The target is a rhodanese domain-containing protein from Geminocystis sp. NIES-3709.

Target sequence: MISINVEELAVILTEENHEIQLIDVREESEAEIVFLPSFKLLPLSQYEQWRNQIKTILNPDLETIVMCHHGIRSANMCQWLISQGFTKVKNVSGGIDAYAIYIDSSISRY

Starting binder sequence: MLDGYIAFLADLAKNNSPEQVIELLRQVIEEYQQDIENSRRGSEGDRKEMEEFLEFLRELIRKYEKKEREENQ

Here is the predicted structure of the unmutated complex.
């Protein structure tokens, strides 16, 4: 499994490459506190609702970057995506919390 | 609400050894423990639900530790 740090994520966000899929697997209540708008929210608590549609929601041939609060849930999601045939999966090390610390101190931490 | 996440973890665990599952669950517990300690992730009811979830994961770890010991016999 490949990880990127938040500095690498920040570069990707400025490039606005629509062929890179950005997913946030945190809960809706967490996204209400802080959310990076380039990401699509795909909560792990809703796994049973979306699991059979993952290849419709995401293109398995495109680069997929997964984020959560601290990088643990998203690492687990990356492992699952690989098991589903995704070939270009990257985890955001340290999650949105590290992004708040090192990249943008104006966003809320929790 | 966390039932979906439990289902996700169960499916993820199917392709992992008991040792790998124990480590995965310990990491999830550590993450949620930090969230509870920070007190920023919801109401008292949400905290209680997270604590019940953590206890469930600890029970699962004990189950996998027993299974690991039996497989190493």

All structures and binding effects here are computed predictions, not measurements.

## Mutant 1

How do Ala7→Phe and Glu31→Trp, in the binder's first and second helices, affect the bound state?

Result: It is predicted to be greatly destabilised. No reliable pose emerges. Ala7 lay against the target's Glu48, while Glu31 packed on its Ile72 and formed a salt bridge with its Arg73. Tryptophan cannot supply that charge, and either new ring may crowd the interface.

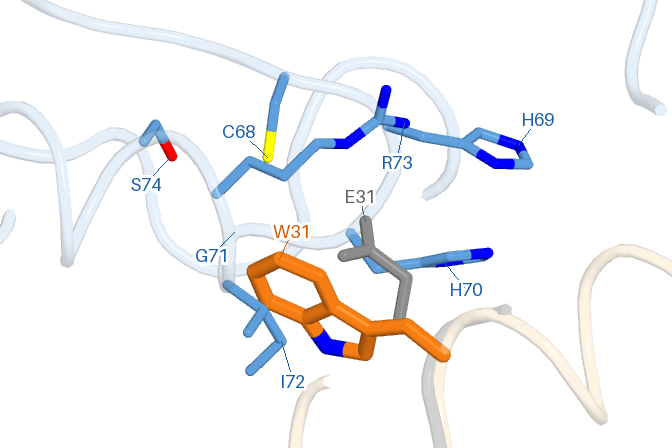
Glu31→Trp overlaid on the earlier pose near the target's His69, His70, Ile72 and Arg73, with the old side chain gray, the new one orange and target residues blue. Throughout, dashed lines are the polar contacts of just the one model drawn; the discussion ignores those that don't recur across predictions.

## Mutant 2

Is a binder with Phe8→Thr and Leu24→Tyr likely to gain or lose affinity?

Result: It is predicted to lose a great deal. Again the pose is uncertain. Phe8 nestled among the target's Leu44, Tyr47, Asn76, Met77 and Trp80, a largely hydrophobic patch that threonine is probably too small to cover. Leu24 also touched the target's Asn76, so both edits may contribute.

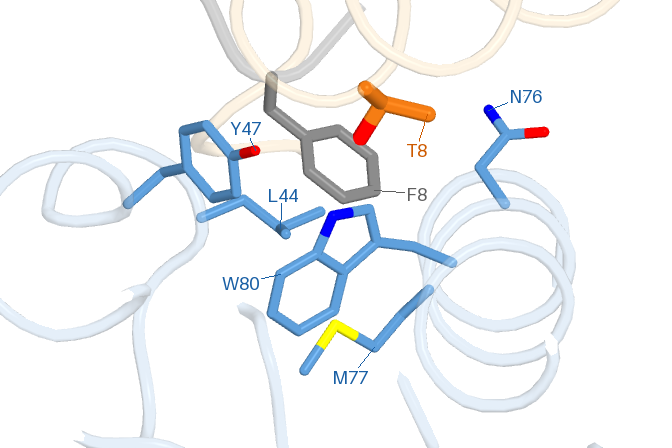
Phe8→Thr overlaid on the earlier pose among the target's Leu44, Tyr47, Asn76, Met77 and Trp80.

## Mutant 3

Would Tyr5→Val in the first helix, with Arg41→Tyr in a loop, mature affinity?

Result: No, predicted affinity erodes. Valine keeps tyrosine's contact with the target's Leu44 and trades its Arg73 for Ser45. Arg41 packed on the target's Tyr110 and formed a salt bridge with its Glu30, whereas Tyr41 finds no lasting partner, which may be the costlier change.

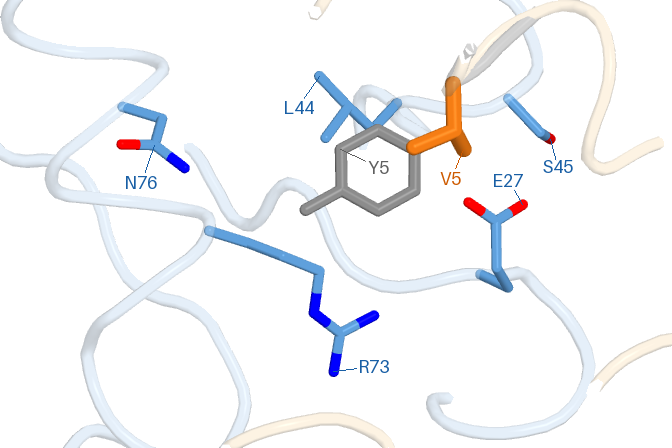
Tyr5→Val near the target's Leu44, Ser45 and Arg73.

## Mutant 4

Do Asp35→Met and Phe56→Lys, in the second and third helices, weaken the interaction?

Result: No, it is predicted to tighten. Asp35 hydrogen-bonded to the target's His69 but sat close to its similarly charged Glu30. Neutral methionine only grazes the target's Glu30 and Arg73, so relief from repulsion is a plausible gain. Position 56 makes no stable contact either way. This becomes the best design so far, and both edits carry forward.

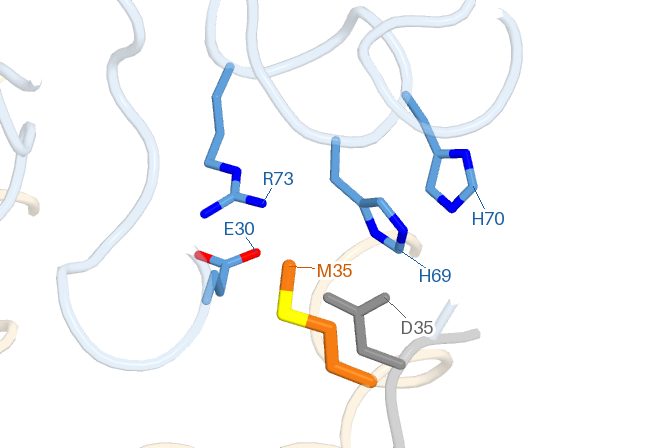
Asp35→Met near the target's Glu30, His69 and Arg73.

## Mutant 5

Is binding worse or better with Asn16→Ile, in a loop, and Glu31→Lys?

Result: Far worse, by prediction. Ile16 loses asparagine's hydrogen bond to the target's Gln79. Lys31 rests on the target's Ile72 and gives up the salt bridge to its Arg73. A positive side chain probably suits that arginine's surroundings poorly.

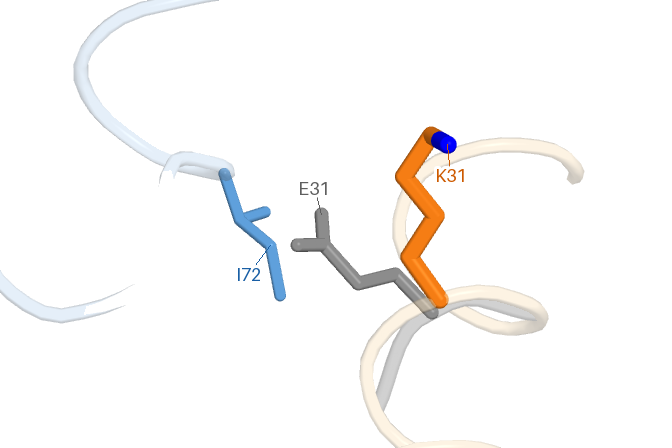
Glu31→Lys beside the target's Ile72, with the old binder overlaid on the new pose.

## Mutant 6

What do Leu12→His, in the first helix, and Met35→Lys do to the bound state?

Result: They are predicted to destabilise it severely. Leu12 packed on the target's Asn76, Gln79 and Trp80; the more polar histidine keeps only Gln79, adding a hydrogen bond. Lys35 bonds with the target's Glu30 and His69 but brings positive charge near its Arg73. The new polar bonds apparently cannot offset lost packing and repulsion.

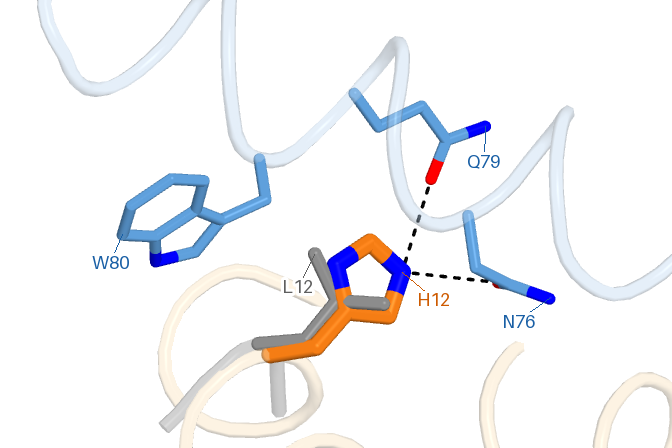
Leu12→His near the target's Asn76, Gln79 and Trp80.

## Mutant 7

Should we expect Glu31→Gln and the loop edit Arg40→Ser to gain or lose affinity?

Result: A large loss is predicted. Glutamine resembles glutamate without the charge, and it rests on the target's Ile72 with no salt bridge to its Arg73. Ser40 drops arginine's packing on the target's Tyr110. All three replacements of Glu31 have fared badly, suggesting that its charge matters, though none came alone.

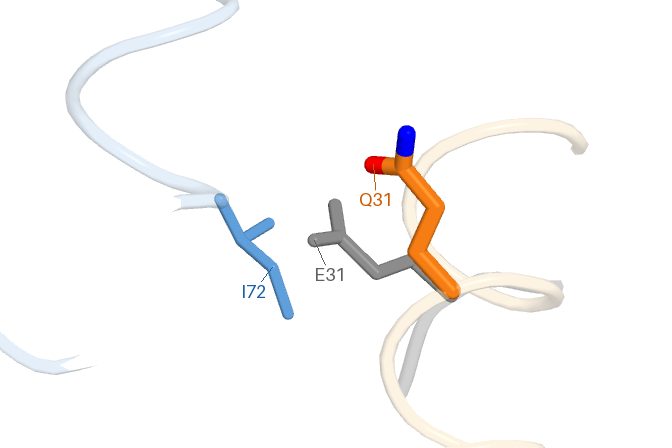
Glu31→Gln beside the target's Ile72, with the old binder overlaid on the new pose.

## Mutant 8

Would Tyr5→Ile, with Ser39→Trp in a loop, count as affinity-maturing?

Result: Yes, predicted affinity improves. Ser39 had no lasting contact, but tryptophan's broad ring lies across the target's Ser29, Glu30, Ile33 and Tyr110. Ile5 touches the target's Leu44 and Ser45, just as valine did in mutant 3, so the newly covered surface at position 39 seems the likelier benefit. Both edits join the best design so far.

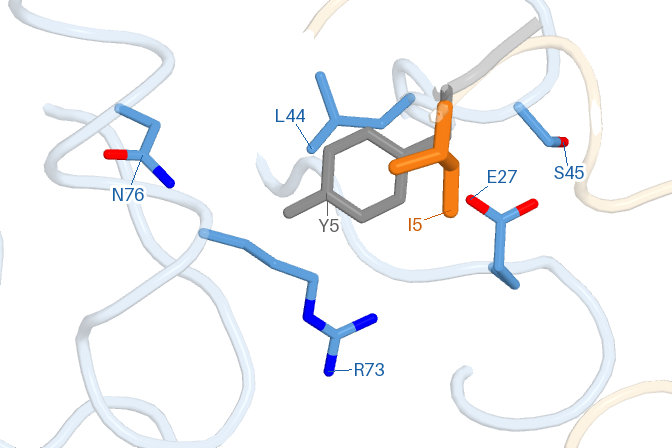
Tyr5→Ile near the target's Leu44, Ser45 and Arg73.

## Mutant 9

Do Met1→Ser and Leu2→Tyr at the N-terminus, with Tyr32→Trp in the second helix, weaken the interaction?

Result: No, the modelled interaction tightens. Position 1 still brushes the target's Ser45, and position 2 still packs on its Glu27. Trp32 gives up a hydrogen bond to the target's Arg73 and only skims that residue and Glu27. These contacts do not explain the gain. All three edits enter the best design so far.

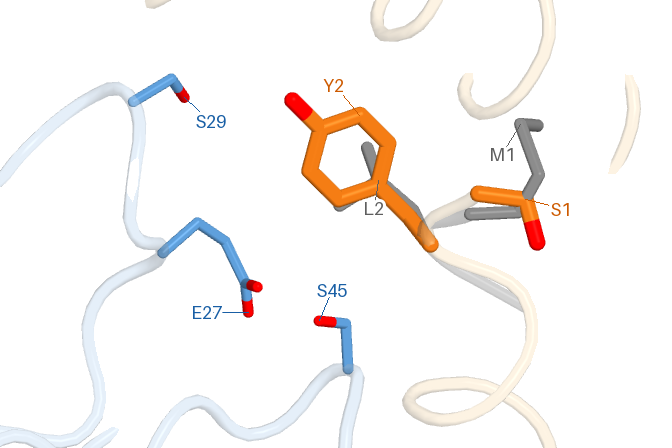
Leu2→Tyr and Met1→Ser near the target's Glu27, Ser29 and Ser45.

## Mutant 10

Is binding worse or better with Gln20→Glu and Gln34→Asp, both in the second helix?

Result: Neither; predicted binding is about the same. Neither glutamine held the target, and of the new acids only Asp34 grazes it, at His70. Charge at these peripheral sites seems to matter little. The edits are not kept.

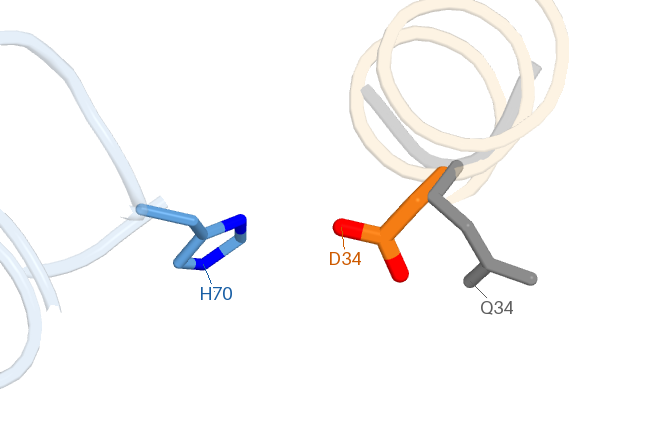
Gln34→Asp beside the target's His70.

## Mutant 11

How would you describe the impact of Asn15→Val, Leu24→Val and Lys48→Arg on the bound state?

Result: Its predicted stability is essentially unaltered. Position 15, in a loop, and position 48, in the third helix, stay clear of the target. Val24 packs on the target's Asn76, which leucine had been only grazing, while the binder's Arg41 loses contact with the target's Ser108 and Arg109. The best design so far stands.

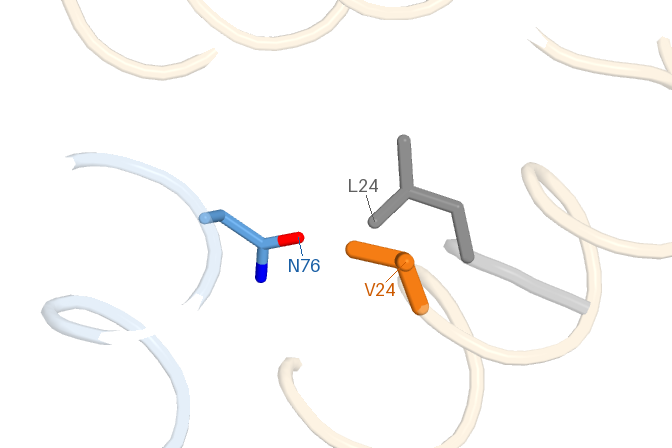
Leu24→Val beside the target's Asn76.

## Mutant 12

Is affinity likely to rise or fall with Gln20→Glu and Gln27→Ala in the second helix?

Result: Likely neither; predicted affinity holds. Position 20 remains out of contact, and alanine skims the target's Ile72 as glutamine did. The longer side chain appears to add little. Neither edit is kept.

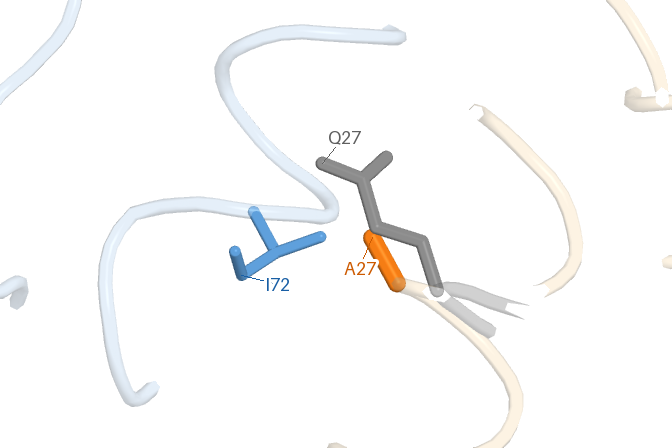
Gln27→Ala beside the target's Ile72.

## Mutant 13

Would Lys48→Arg and Glu49→Asn, in the third helix, mature affinity?

Result: No, predicted affinity stays roughly flat. Neither position engages the target before or after, which probably explains why even removing a charge has so little effect. The best design so far is unchanged.

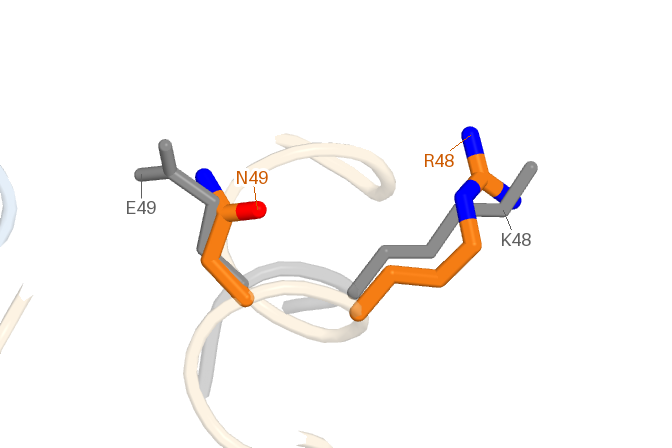
Lys48→Arg and Glu49→Asn, with no target residue near enough to draw.

## Mutant 14

Do Phe8→Tyr, Gln27→Trp and Asp46→Val, one in each helix, weaken the interaction?

Result: Yes, severely, according to the prediction. The binder adopts a different pose. Tyr8 leaves phenylalanine's hydrophobic patch for the target's Ile72 and Arg73, hydrogen-bonding to its Asn76. Trp27 moves to the target's Met1, Ala75 and Asn91, and Val46 trades the target's Ser29 for Ile101. The added hydroxyl may suit the original patch poorly, but the other edits could also drive the shift.

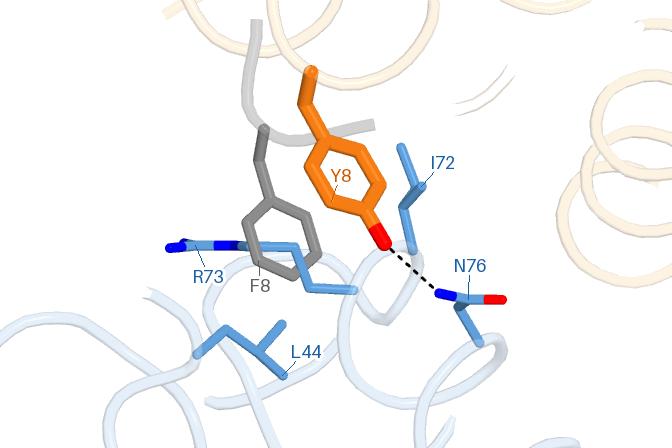
Phe8→Tyr near the target's Leu44, Ile72, Arg73 and Asn76, with the old binder overlaid on the new pose.

## Mutant 15

Is binding worse or better with Tyr2→Pro and Leu12→Tyr?

Result: It is predicted to be much worse. Pro2 only brushes the target's Glu27, where tyrosine packed, and its Ser45. Tyr12 loses the target's Trp80 and merely grazes its Asn76 and Gln79. As with histidine, a polar ring seems to fit less well than leucine.

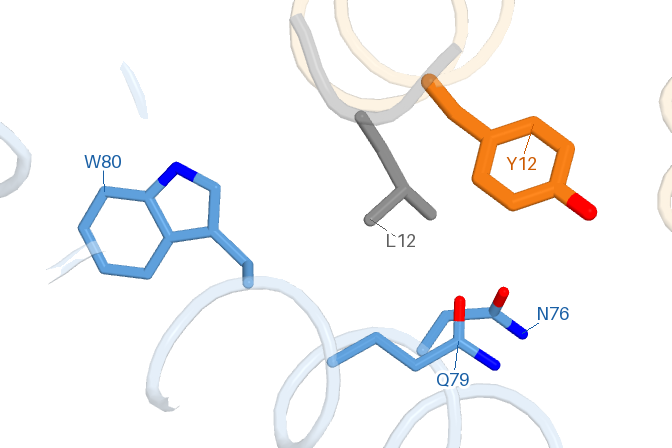
Leu12→Tyr near the target's Asn76, Gln79 and Trp80.

## Mutant 16

What happens to the bound state with Asn16→Ile and Leu24→Val?

Result: Its computed stability hardly changes. Asn16 has no stable contact in the best design so far, and isoleucine just reaches the target's Gln79. Both side chains at position 24 skim the target's Asn76. The edits are not kept, but tolerance of Ile16 hints that Glu31→Lys drove the loss in mutant 5, although the surrounding design has since changed.

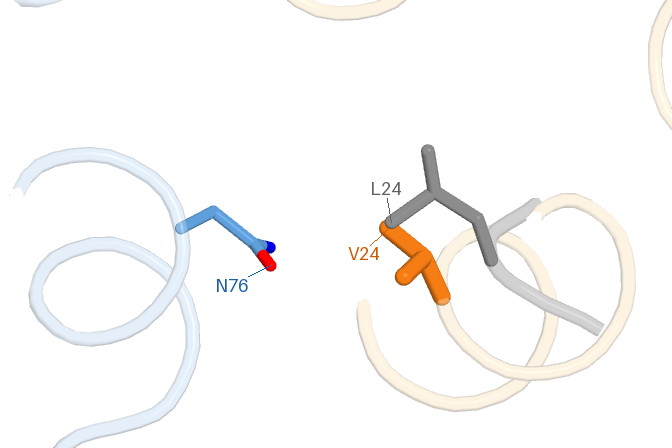
Leu24→Val next to the target's Asn76.

## Mutant 17

Are Asp11→Leu and Leu12→Ile in the first helix, with Leu24→Phe, likely to gain or lose affinity?

Result: They are predicted to lose heavily. Leu11 packs on the target's Trp80 but cannot make aspartate's hydrogen bond to its Tyr47. Ile12 keeps only the target's Asn76, losing Gln79 and Trp80, so shape may matter as well as hydrophobicity. Phe24 packs on the target's Arg73 and Asn76 without rescuing the mutant.

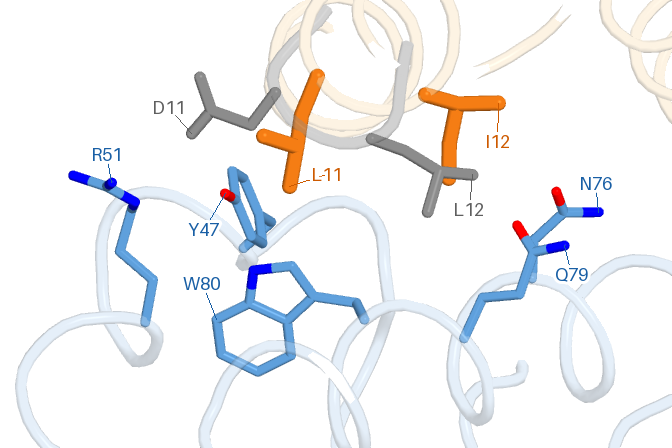
Leu12→Ile and Asp11→Leu near the target's Tyr47, Asn76, Gln79 and Trp80.

## Mutant 18

Would Gly4→Arg and Phe8→Leu, both in the first helix, be affinity-maturing?

Result: No, predicted affinity erodes sharply. Leu8 retains the target's Leu44, Tyr47 and Trp80 but loses its Asn76 and Met77, suggesting that it underfills the site. Gly4 lay lightly against the target's Leu44, Ser45 and Tyr47; arginine packs on Ser45 alone and may be too bulky here.

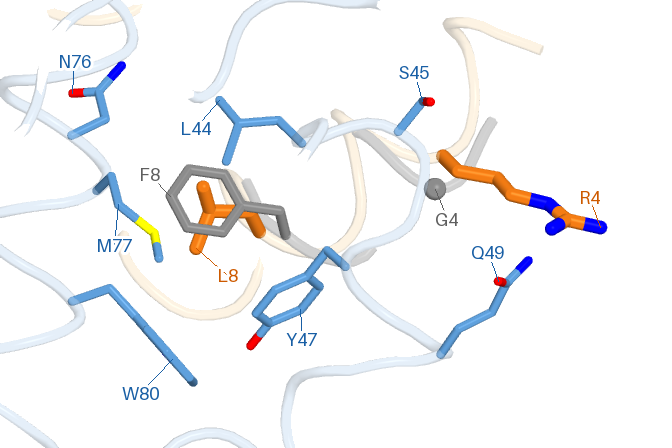
Phe8→Leu and Gly4→Arg near the target's Leu44, Ser45, Tyr47, Asn76, Met77 and Trp80.

## What the target wants

The best design overall is mutant 9, with a confidently modelled interface and far better predicted binding than the start. It carries Met1→Ser, Leu2→Tyr, Tyr5→Ile, Tyr32→Trp, Asp35→Met, Ser39→Trp and Phe56→Lys.

Final binder sequence: SYDGIIAFLADLAKNNSPEQVIELLRQVIEEWQQMIENWRRGSEGDRKEMEEFLEKLRELIRKYEKKEREENQ

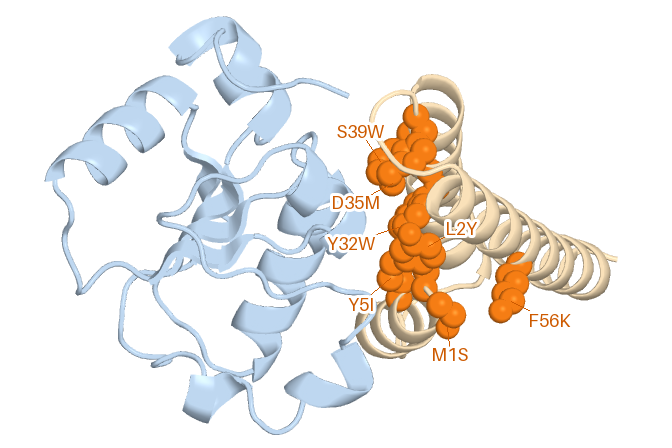
The final complex, with the target pale blue, the binder pale orange and side chains that differ from the start as orange spheres.

Because edits always came in groups, each position's role is inferred. In the binder's first helix, the predictions favor Phe8 filling the patch around the target's Leu44, Tyr47, Met77 and Trp80, with Leu12 beside it on Asn76, Gln79 and Trp80. Asp11 supplies a hydrogen bond to the target's Tyr47, and hydrophobic Ile5 covers its Leu44 and Ser45.

Further along, they favor negatively charged Glu31 against the target's Arg73 and neutral Met35 beside its Glu30. A large aromatic, Trp39, covers the target's Ser29, Glu30, Ile33 and Tyr110, while Arg41 hydrogen-bonds to the backbone of its Arg109. Binder positions 15, 16, 20, 34, 48 and 49 tolerate the edits tried in the later designs, as do valine at 24 and alanine at 27.

The predictions argue against shrinking Phe8 or making it polar, reshaping Leu12, removing the charge of Glu31, or placing either charge at position 35. Bulky side chains at binder positions 4, 7, 24 and 27 also call for caution.